The target is a phosphotransferase system EIIB component type 2/3 domain-containing protein from Erysipelotrichaceae.

Target sequence: MKTIEIRFVCMGGVHATIFKEKLQSLMKDKERCIIKMCSPQDVIPCDLIVLLPMLAYRKKDLEKFVRKNEYIIPLDHYIYSSLQPDLFLSNLEILVDDILHSALT

Starting nanobody, numbered sequentially along the chain: QVQLVESGGGLVQAGGSLRLSCAASGSVYSINAAGWYRQAPGKQRELVAVITSRGKTKYADSVEGRSTISSDNAKNTVYLQLSSLKPEDTAVYYCNALITTPDDPYGIYFYWGQGTQVTVSS

Computed backbone of the complex, before any changes:
């Protein structure tokens, strides 16, 4: 079964770490999705990039690292700043299923 | 330039029903996922229901069995039917969607509506 690699692109720090760890722990299929933190300079080819709001300006530079027909999600400022990854989780889990099994076109 | 507009809120008696609508306008290539969230006074925003472009749905426990989320892809519109309404359902209901636009094929972006008030009287 394919494991989805998600890059959580941030400059580090406690808030980003807490958000990522809460998101990962809440995921229903933890073995299908692996979320790894990295800086913009350390991004490698992956299935999905989640880009923190303060790094939204880096989106164009990072497009080369997502695989064909896969995407960058600039994370919503309200969701990130309020530390409510559960608001993203429901969309992410359903979206990930759709991304893996269909073309987003 | 994409906007989400909610409608259908209002005052309703307990036990009643409402249908909320969320229409997406502007340059939409696809709506990858859409949903409804609500925020009651003094509380954080919480999930009500989510639907994907393929029709997969998820509901919060608090509304399961008395809510139905659906979409009309031709109209870029998502609906939430709420029934057996309780005073505890009183909140501002927000539509959200993850949308791909023709101008940016690599991005999936969050959009929020401005919210519509639902008030359930006892």
């Amino acid at each position: 079964m394919k494991t989805i690699e998600i890059r959580f692109v941030c400059m580090g720090g406690v808030h980003a770490t807490i958000f990522k760890e809460k998101l990962q722990s809440l995921m229903k299929d933890k073995e299908r999705c692996i979320i790894k933190m990295c800086s913009p300079q350390d991004v490698i080819p992956c299935d999905l990039i989640v880009l923190l709001p303060m790094l939204a300006y880096r989106k164009k530079d990072l497009e080369k690292f997502v695989r064909k027909n896969e995407y960058i999600i600039p994370l919503d400022h309200y969701i990130y700043s309020s530390l409510q990854p559960d608001l993203f989780l429901s969309n992410l889990e359903i979206l990930v299923d759709d991304i893996l099994h269909s073309a987003l076109t | 330039q994409v906007q989400l507009v909610e409608s259908g809120g209002g005052l309703v008696q307990a036990g009643g029903s409402l249908r909320l609508s969320c229409a997406a306008s502007g340059s939409v290539y696809s709506i990858n996922a859409a949903g409804w969230y609500r925020q009651a006074p003094g509380k954080q925003r919480e999930l009500v229901a989510v639907i994907t472009s393929r029709g997969k749905t998820k509901y919060a426990d608090s509304v399961e069995g008395r809510s139905t989320i659906s979409s009309d892809n031709a109209k870029n519109t998502v609906y939430l039917q709420l029934s057996s309404l309780k005073p505890e359902d009183t909140a501002v209901y927000y539509c959200n969607a993850l949308i791909t636009t023709p101008d940016d094929p690599y991005g999936i972006y969050f959009y929020w509506g401005q919210g519509t008030q639902v008030t359930v009287s006892s």

All structures and binding effects described here come from computation, not from experiment.

The first variant changes binder Phe110 to Trp. This CDR3 phenylalanine rests against target Ile73, Leu75, Asp76, Ile79 and Phe88. Compared with its parent, the starting design, the variant is predicted to bind more weakly. The tryptophan gains target Asn91 but loses Ile73 and Leu75, which suggests that the larger ring fits this mostly nonpolar patch less well. The parent stays.

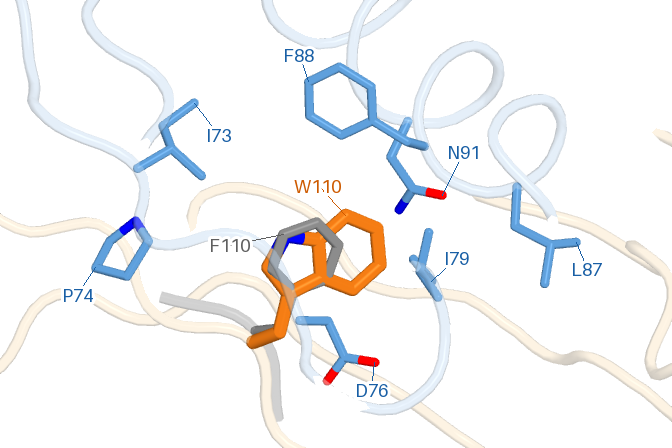
Phe110 to Trp near target Ile73, Ile79, Phe88 and Asn91, with the old side chain gray, the new one orange and target residues blue. Here and below, any dashes link polar atoms that lie close in one sampled model; the text follows the consensus of the predictions, so the two can differ.

Next comes Ile108 to Leu, also in CDR3. The isoleucine touches target Tyr71 and Leu95, and its backbone hydrogen-bonds to that of target Ile72, in a strand. The binder with Leu108 is expected to bind more avidly than the parent. Leucine keeps these contacts and adds target Ile73. Moving the branch one carbon farther from the backbone probably suits the shape of this hydrophobic surface. This variant becomes the parent.

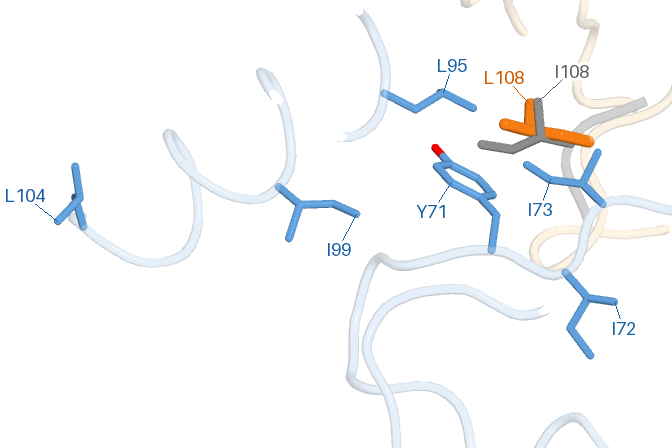
Ile108 to Leu among target Tyr71, Ile72, Ile73 and Leu95.

The neighboring binder residue, Gly107, only grazes target Lys59, Tyr71 and Ile72. With Gly107 to Tyr, predicted binding weakens. The tyrosine hydrogen-bonds to target Glu63 and the Lys59 backbone and lies against Ile72 and Pro74, while binder Phe110 loses target Ile73. New contacts do not guarantee a gain: the loop may need glycine's flexibility or small size. The change is dropped.

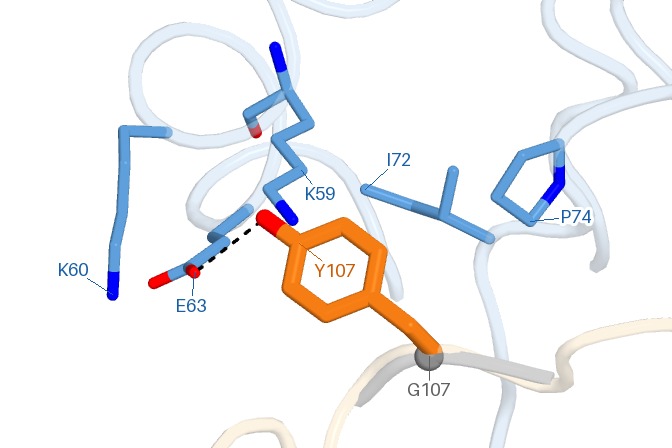
Gly107 to Tyr near target Lys59, Glu63, Ile72 and Pro74.

Phe110 to Trp is now tried on the Leu108 parent, where the phenylalanine has the same neighbors as before. Against this parent, the prediction is weaker binding. Tryptophan again trades target Ile73 and Leu75 for Asn91, consistent with a ring too bulky for the site, and is not kept.

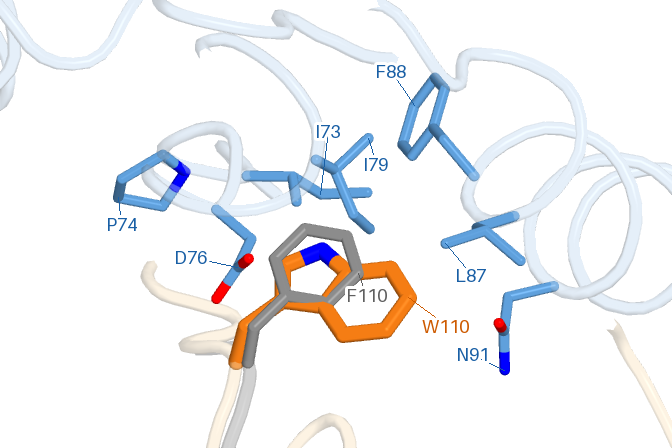
Phe110 to Trp on the Leu108 parent, near target Ile73, Ile79, Phe88 and Asn91.

The following variant pairs Leu98 to Trp with Phe110 to Lys. Binder Leu98, in CDR3, contacts target Asn91, and Phe110 covers the patch around target Ile79 and Phe88. This binder is expected to bind far less avidly than the parent, and is discarded. It has no reliable modelled placement, so its contacts are unknown. Crowding at 98 and a charge against nonpolar surface at 110 are both plausible causes.

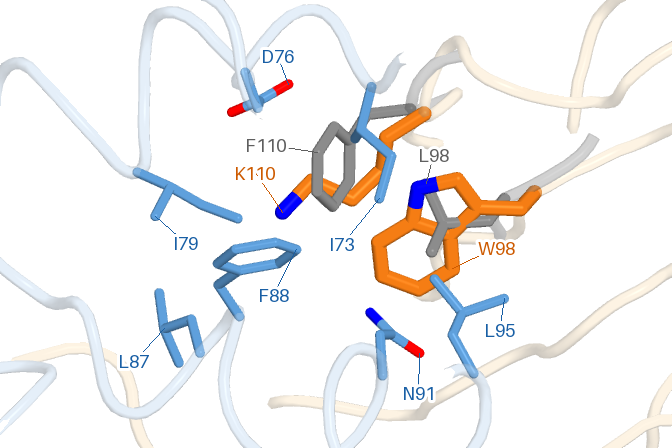
Leu98 to Trp and Phe110 to Lys, overlaid on the parent's pose near target Ile79, Phe88 and Asn91.

Now Arg54 to Ser accompanies Leu108 to Thr. Arg54, in CDR2, forms a salt bridge with target Asp98, while Leu108 meets target Tyr71, Ile73 and Leu95. With these changes, predicted binding weakens sharply. Serine replaces the salt bridge with a hydrogen bond, and the shorter, more polar threonine keeps the backbone pairing but no longer reaches target Leu95. Either loss could matter, and neither change is kept.

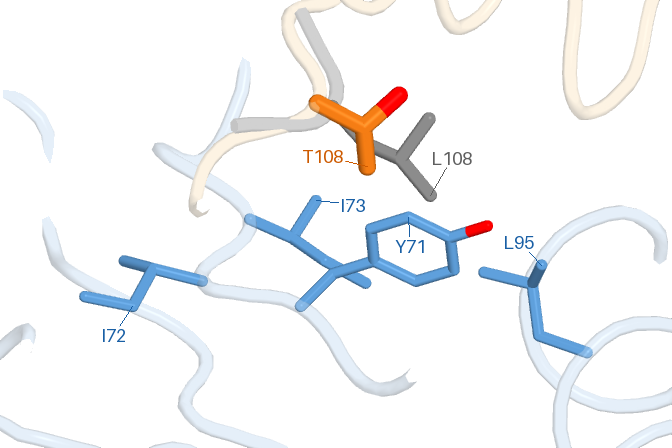
Leu108 to Thr beside target Tyr71, Ile72, Ile73 and Leu95.

Ser53 to Asn alters a CDR2 residue with no lasting contact to the target. Variant versus parent: about equivalent in predicted binding. The asparagine only brushes target Asp98, apparently too lightly to help. Ser53 stays.

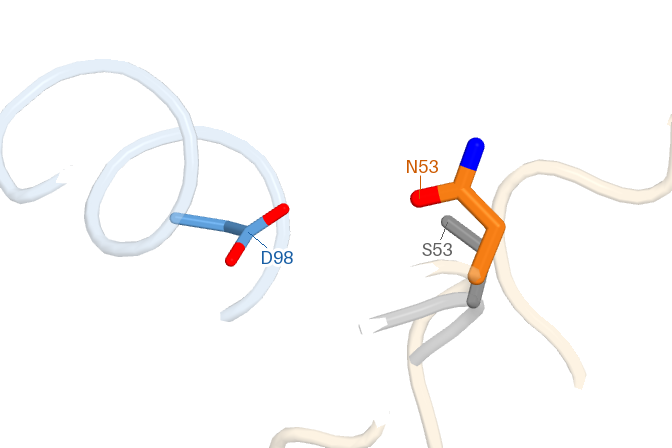
Ser53 to Asn near target Asp98.

In CDR1, Asn32 to Asp replaces a side chain that hydrogen-bonds to target Tyr71. The binder with Asp32 is expected to bind much less avidly than the parent. The hydrogen bond disappears, leaving only slight contact with the tyrosine. Aspartate has nearly the same shape as asparagine but is charged and cannot donate a hydrogen bond, and either difference may be costly here. The parent stands.

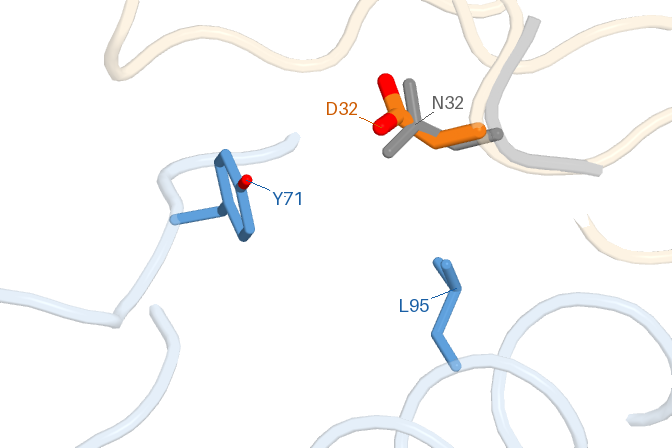
Asn32 to Asp near target Tyr71 and Leu95.

Asp104 to Tyr acts on a CDR3 residue that forms a salt bridge with target Lys59 but also sits near the like-charged target Glu63. With this change, predicted binding falls steeply, and the variant is set aside. No dependable pose emerges. The salt bridge may be worth more than the repulsion costs, or the ring may simply not fit.

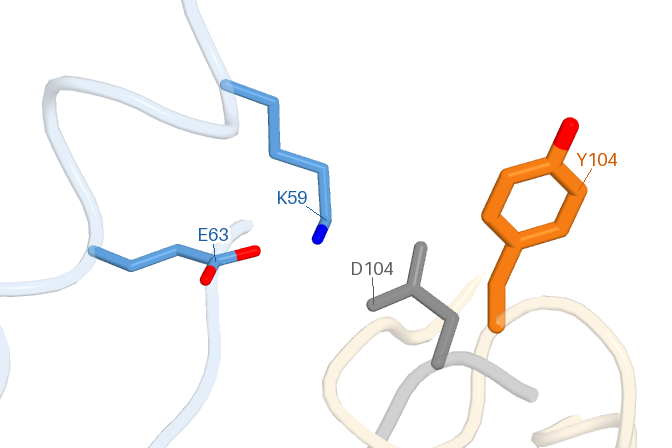
Asp104 to Tyr, overlaid on the parent's pose near target Lys59 and Glu63.

The next variant combines Asn32 to Lys with Thr52 to Ser. Asn32 hydrogen-bonds to target Tyr71, and Thr52, in CDR2, leans on target Ile94. Relative to the parent, predicted binding is stronger. Lys32 lies against Tyr71, while Ser52 keeps Ile94 and adds a hydrogen bond to target Asp98, as does binder Ser53. Removing threonine's methyl group may let CDR2 settle closer to the target helix, though the two changes are not tested separately here. Both pass into the new parent, in which Phe110 has slipped away from target Ile73 and Leu75.

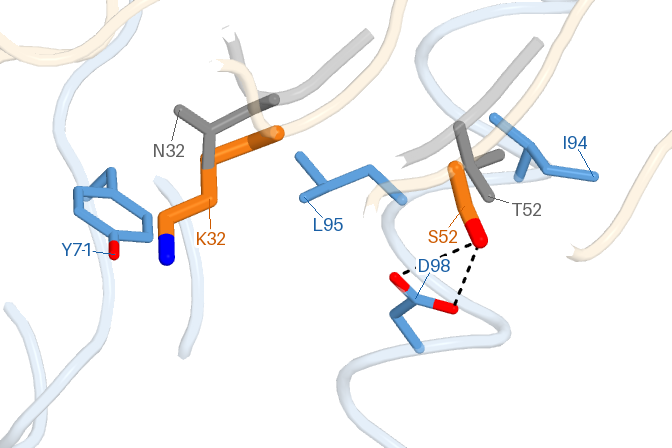
Asn32 to Lys and Thr52 to Ser near target Tyr71, Ile94, Leu95 and Asp98.

Tyr106 to Phe is then joined with Leu108 to Met. Tyr106 touches target Glu63, Leu108 touches target Tyr71, Ile73 and Leu95, and both pair with the target Ile72 backbone. This binder is expected to bind about as avidly as the parent. Both new residues preserve those contacts, suggesting that the hydroxyl at 106 is dispensable and that another long nonpolar chain can serve at 108. The parent is retained.

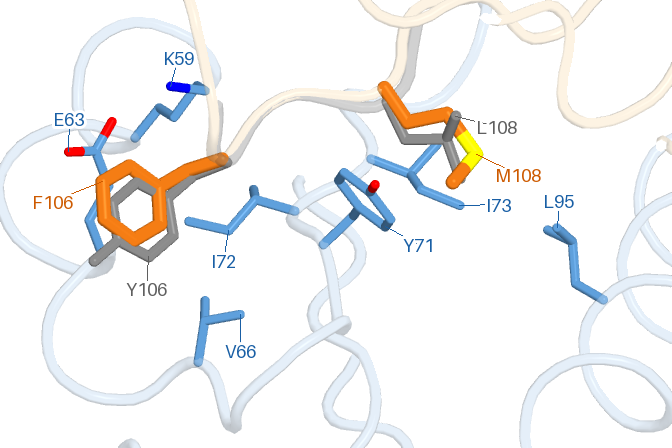
Tyr106 to Phe and Leu108 to Met near target Glu63, Tyr71, Ile72, Ile73 and Leu95.

Another pair is Ile51 to Leu and Tyr106 to His. Ile51, in CDR2, has only marginal contact with target Ile94, while Tyr106 rests on target Glu63. With these changes, predicted binding weakens. Leu51 makes no stable contact, and His106 leaves Glu63 to hydrogen-bond with the backbone of target Asn69 and Glu70. Binder Ser52 and Ser53 also lose their bonds to target Asp98, so the cost could arise in either loop. Both changes are dropped.

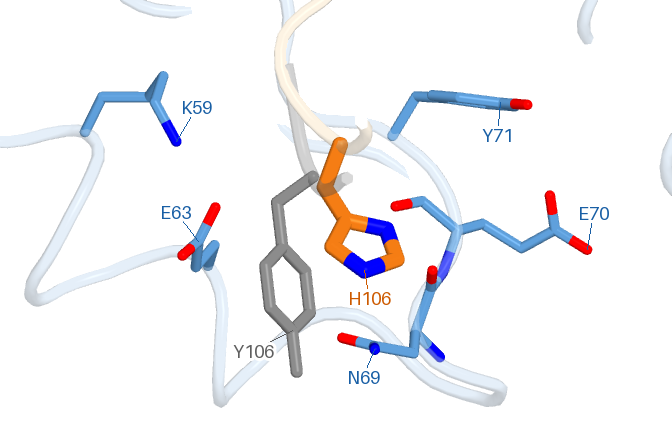
Tyr106 to His near target Glu63, Asn69 and Glu70.

Phe110 to Leu replaces a ring that now contacts target Asp76, Ile79, Phe88 and Asn91. Leu110 versus the parent: stronger predicted binding. The leucine only skims target Ile79, Leu87, Phe88 and Asn91, so its own contacts do not explain the gain. Binder Asn96 acquires a hydrogen bond to the target Leu87 backbone as binder Tyr37 loses one. A smaller side chain may let the surrounding surfaces seat better, which would also fit the tryptophan results. This variant becomes the parent.

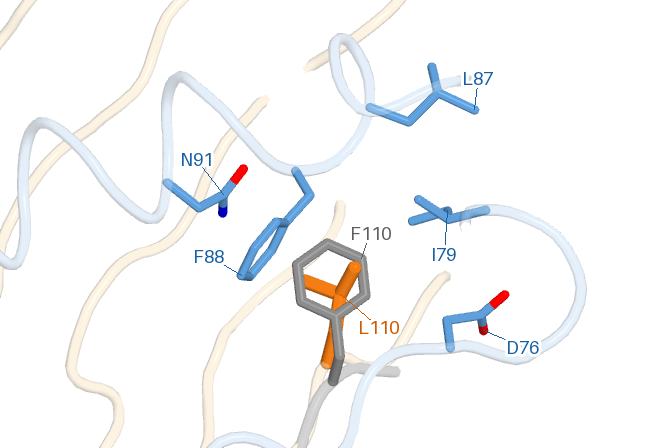
Phe110 to Leu near target Ile79, Leu87, Phe88 and Asn91.

Pro105 to Val changes a CDR3 residue that scarcely reaches target Tyr71. The binder with Val105 is expected to bind about as avidly as the parent. Valine is just as peripheral, and the loop seems not to depend on proline's rigidity. Pro105 remains.

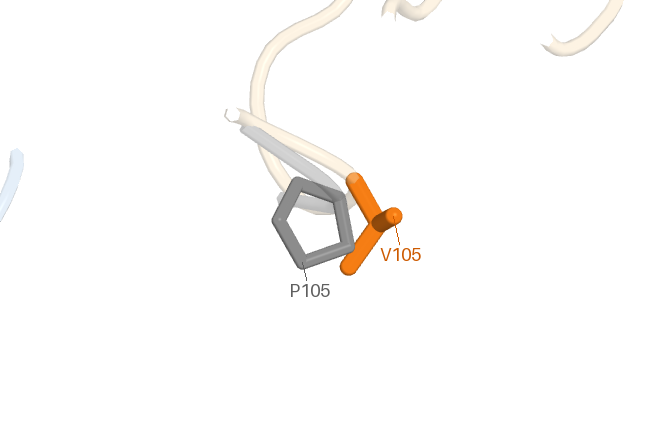
Pro105 to Val, with no target residue close enough to be drawn.

Tyr109 to Arg replaces a CDR3 ring that lies against target Lys59 and Pro74. With this change, predicted binding holds steady. Arginine keeps Pro74 and gives up Lys59, so the ring's contact with that lysine probably contributes little. The parent is unchanged.

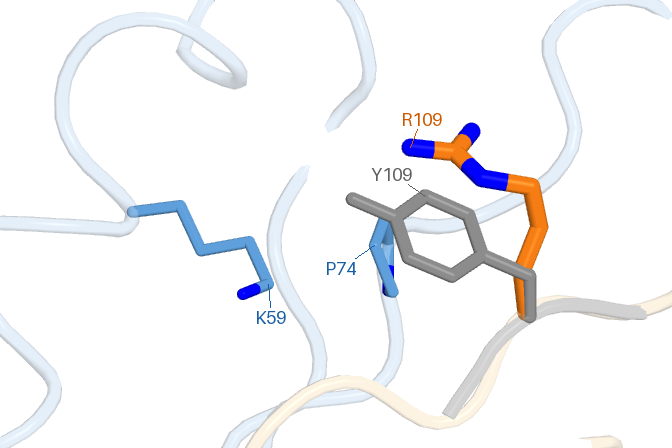
Tyr109 to Arg near target Lys59 and Pro74.

Lys32 to Asn now comes with Arg54 to Asp. In this parent, Lys32 touches and hydrogen-bonds to target Tyr71, while Arg54 contacts target His101 and forms a salt bridge with target Asp98. Variant versus parent: roughly equivalent in predicted binding. Asn32 keeps both interactions with Tyr71. Asp54 puts a like charge beside target Asp98, although its backbone still hydrogen-bonds to that residue. Unless the changes offset each other, neither Lys32 nor the Arg54 salt bridge seems essential. Neither change is adopted.

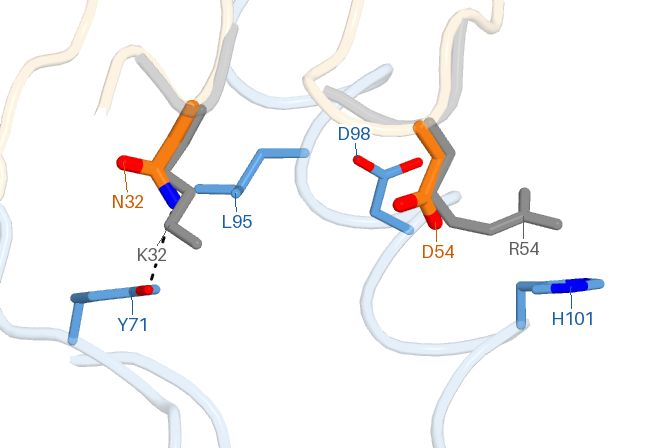
Lys32 to Asn and Arg54 to Asp near target Tyr71, Asp98 and His101.

Lys56 to Leu, in CDR2, replaces a residue that touches target Ile94 and forms a salt bridge with target Asp97. This binder is expected to bind about as avidly as the parent. Leucine lies against both residues, and binder Arg54 loses its own salt bridge to target Asp98. These ion pairs may be worth little, as is common near solvent, or the new packing may compensate. Lys56 stays.

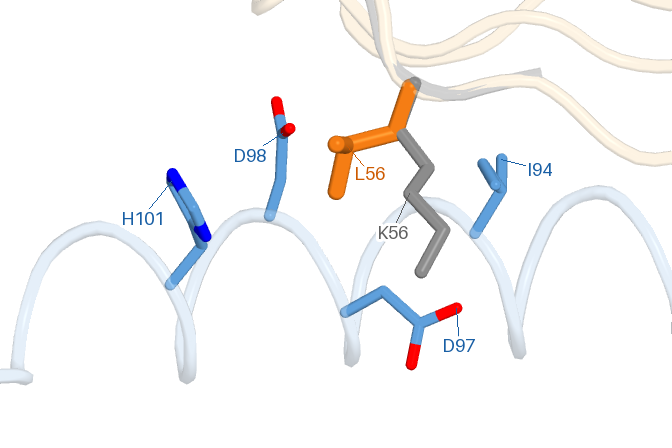
Lys56 to Leu near target Ile94, Asp97 and Asp98.

The next variant combines Lys32 to Asn with Leu110 to Phe. Lys32 engages target Tyr71, and Leu110 sits loosely by target Ile79, Leu87, Phe88 and Asn91. With both changes, predicted binding weakens. Asn32 keeps the hydrogen bond to Tyr71 but loses the packing. Phe110 regains broad contact, including target Ile73 and Leu75, while binder Asn96 loses its bond to the target Leu87 backbone. Phenylalanine is the likelier cause, since the opposite change alone improved predicted binding. The parent stands.

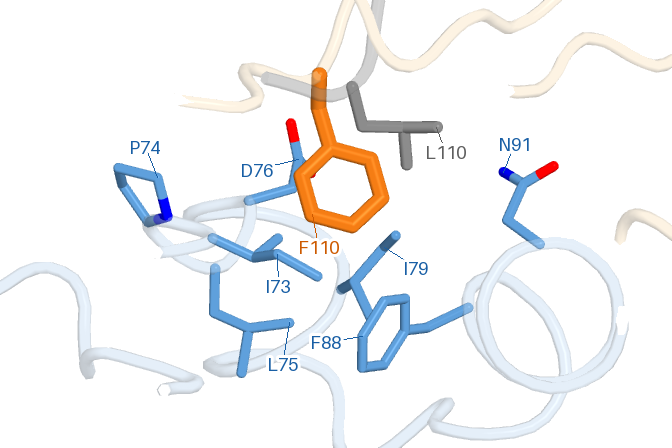
Leu110 to Phe near target Ile73, Leu75, Asp76, Ile79 and Phe88.

Ser52 to Tyr is paired with Tyr106 to Val. Ser52 touches target Ile94 and hydrogen-bonds to target Asp98, while Tyr106 lies on target Glu63 and Val66. Against the parent, predicted binding is far weaker. Tyr52 loses the hydrogen bond, and Val106 keeps the backbone pairing but trades target Val66 for Tyr71 and Ile72. The framework also loses contacts with target Ser90 and Asn91. Bulk at 52, a missing ring at 106, or both may unseat the binder, and neither change is kept.

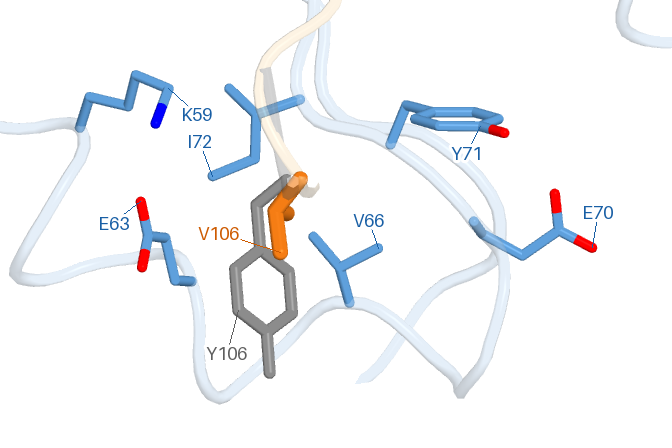
Tyr106 to Val near target Glu63, Val66, Tyr71 and Ile72.

The best design overall carries Asn32 to Lys, Thr52 to Ser, Ile108 to Leu and Phe110 to Leu. It has a confidently modelled interface and is predicted to bind far more strongly than the start.

Final sequence: QVQLVESGGGLVQAGGSLRLSCAASGSVYSIKAAGWYRQAPGKQRELVAVISSRGKTKYADSVEGRSTISSDNAKNTVYLQLSSLKPEDTAVYYCNALITTPDDPYGLYLYWGQGTQVTVSS

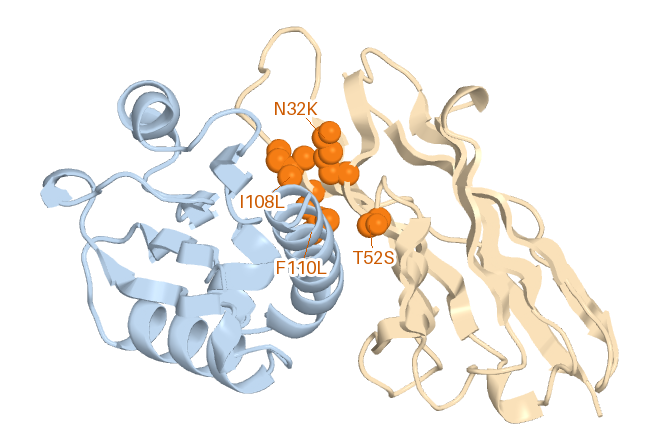
The final complex, with the target pale blue, the binder pale orange and the side chains that differ from the start as orange spheres.

The predictions favor a CDR3 that pairs with the target strand at Ile72 through the backbones of binder residues 106 and 108. They favor a long nonpolar side chain at 108, leucine or perhaps methionine, reaching target Tyr71, Ile73 and Leu95. Tyrosine or phenylalanine suits 106, with glycine at 107 and Asp104 facing target Lys59. At 110, leucine is preferred to phenylalanine, and phenylalanine to tryptophan, even though the rings touch more of the target.

Along the target helix from Leu87 to Asp98, the modelled interface rests on binder Tyr37, Leu47, Val50, Asn96 and Leu98, and the favored designs have a small serine at 52 that can hydrogen-bond to target Asp98. At 32, lysine or asparagine can engage target Tyr71. Binder positions 53, 56, 105 and 109, and probably 54, tolerate the changes tried.

The predictions argue against aspartate at 32, tyrosine at 104 or 107, and tryptophan at 110. Tyrosine at 52, tryptophan at 98, histidine or valine at 106, threonine at 108 and lysine at 110 also call for caution, although each was tried only alongside another change.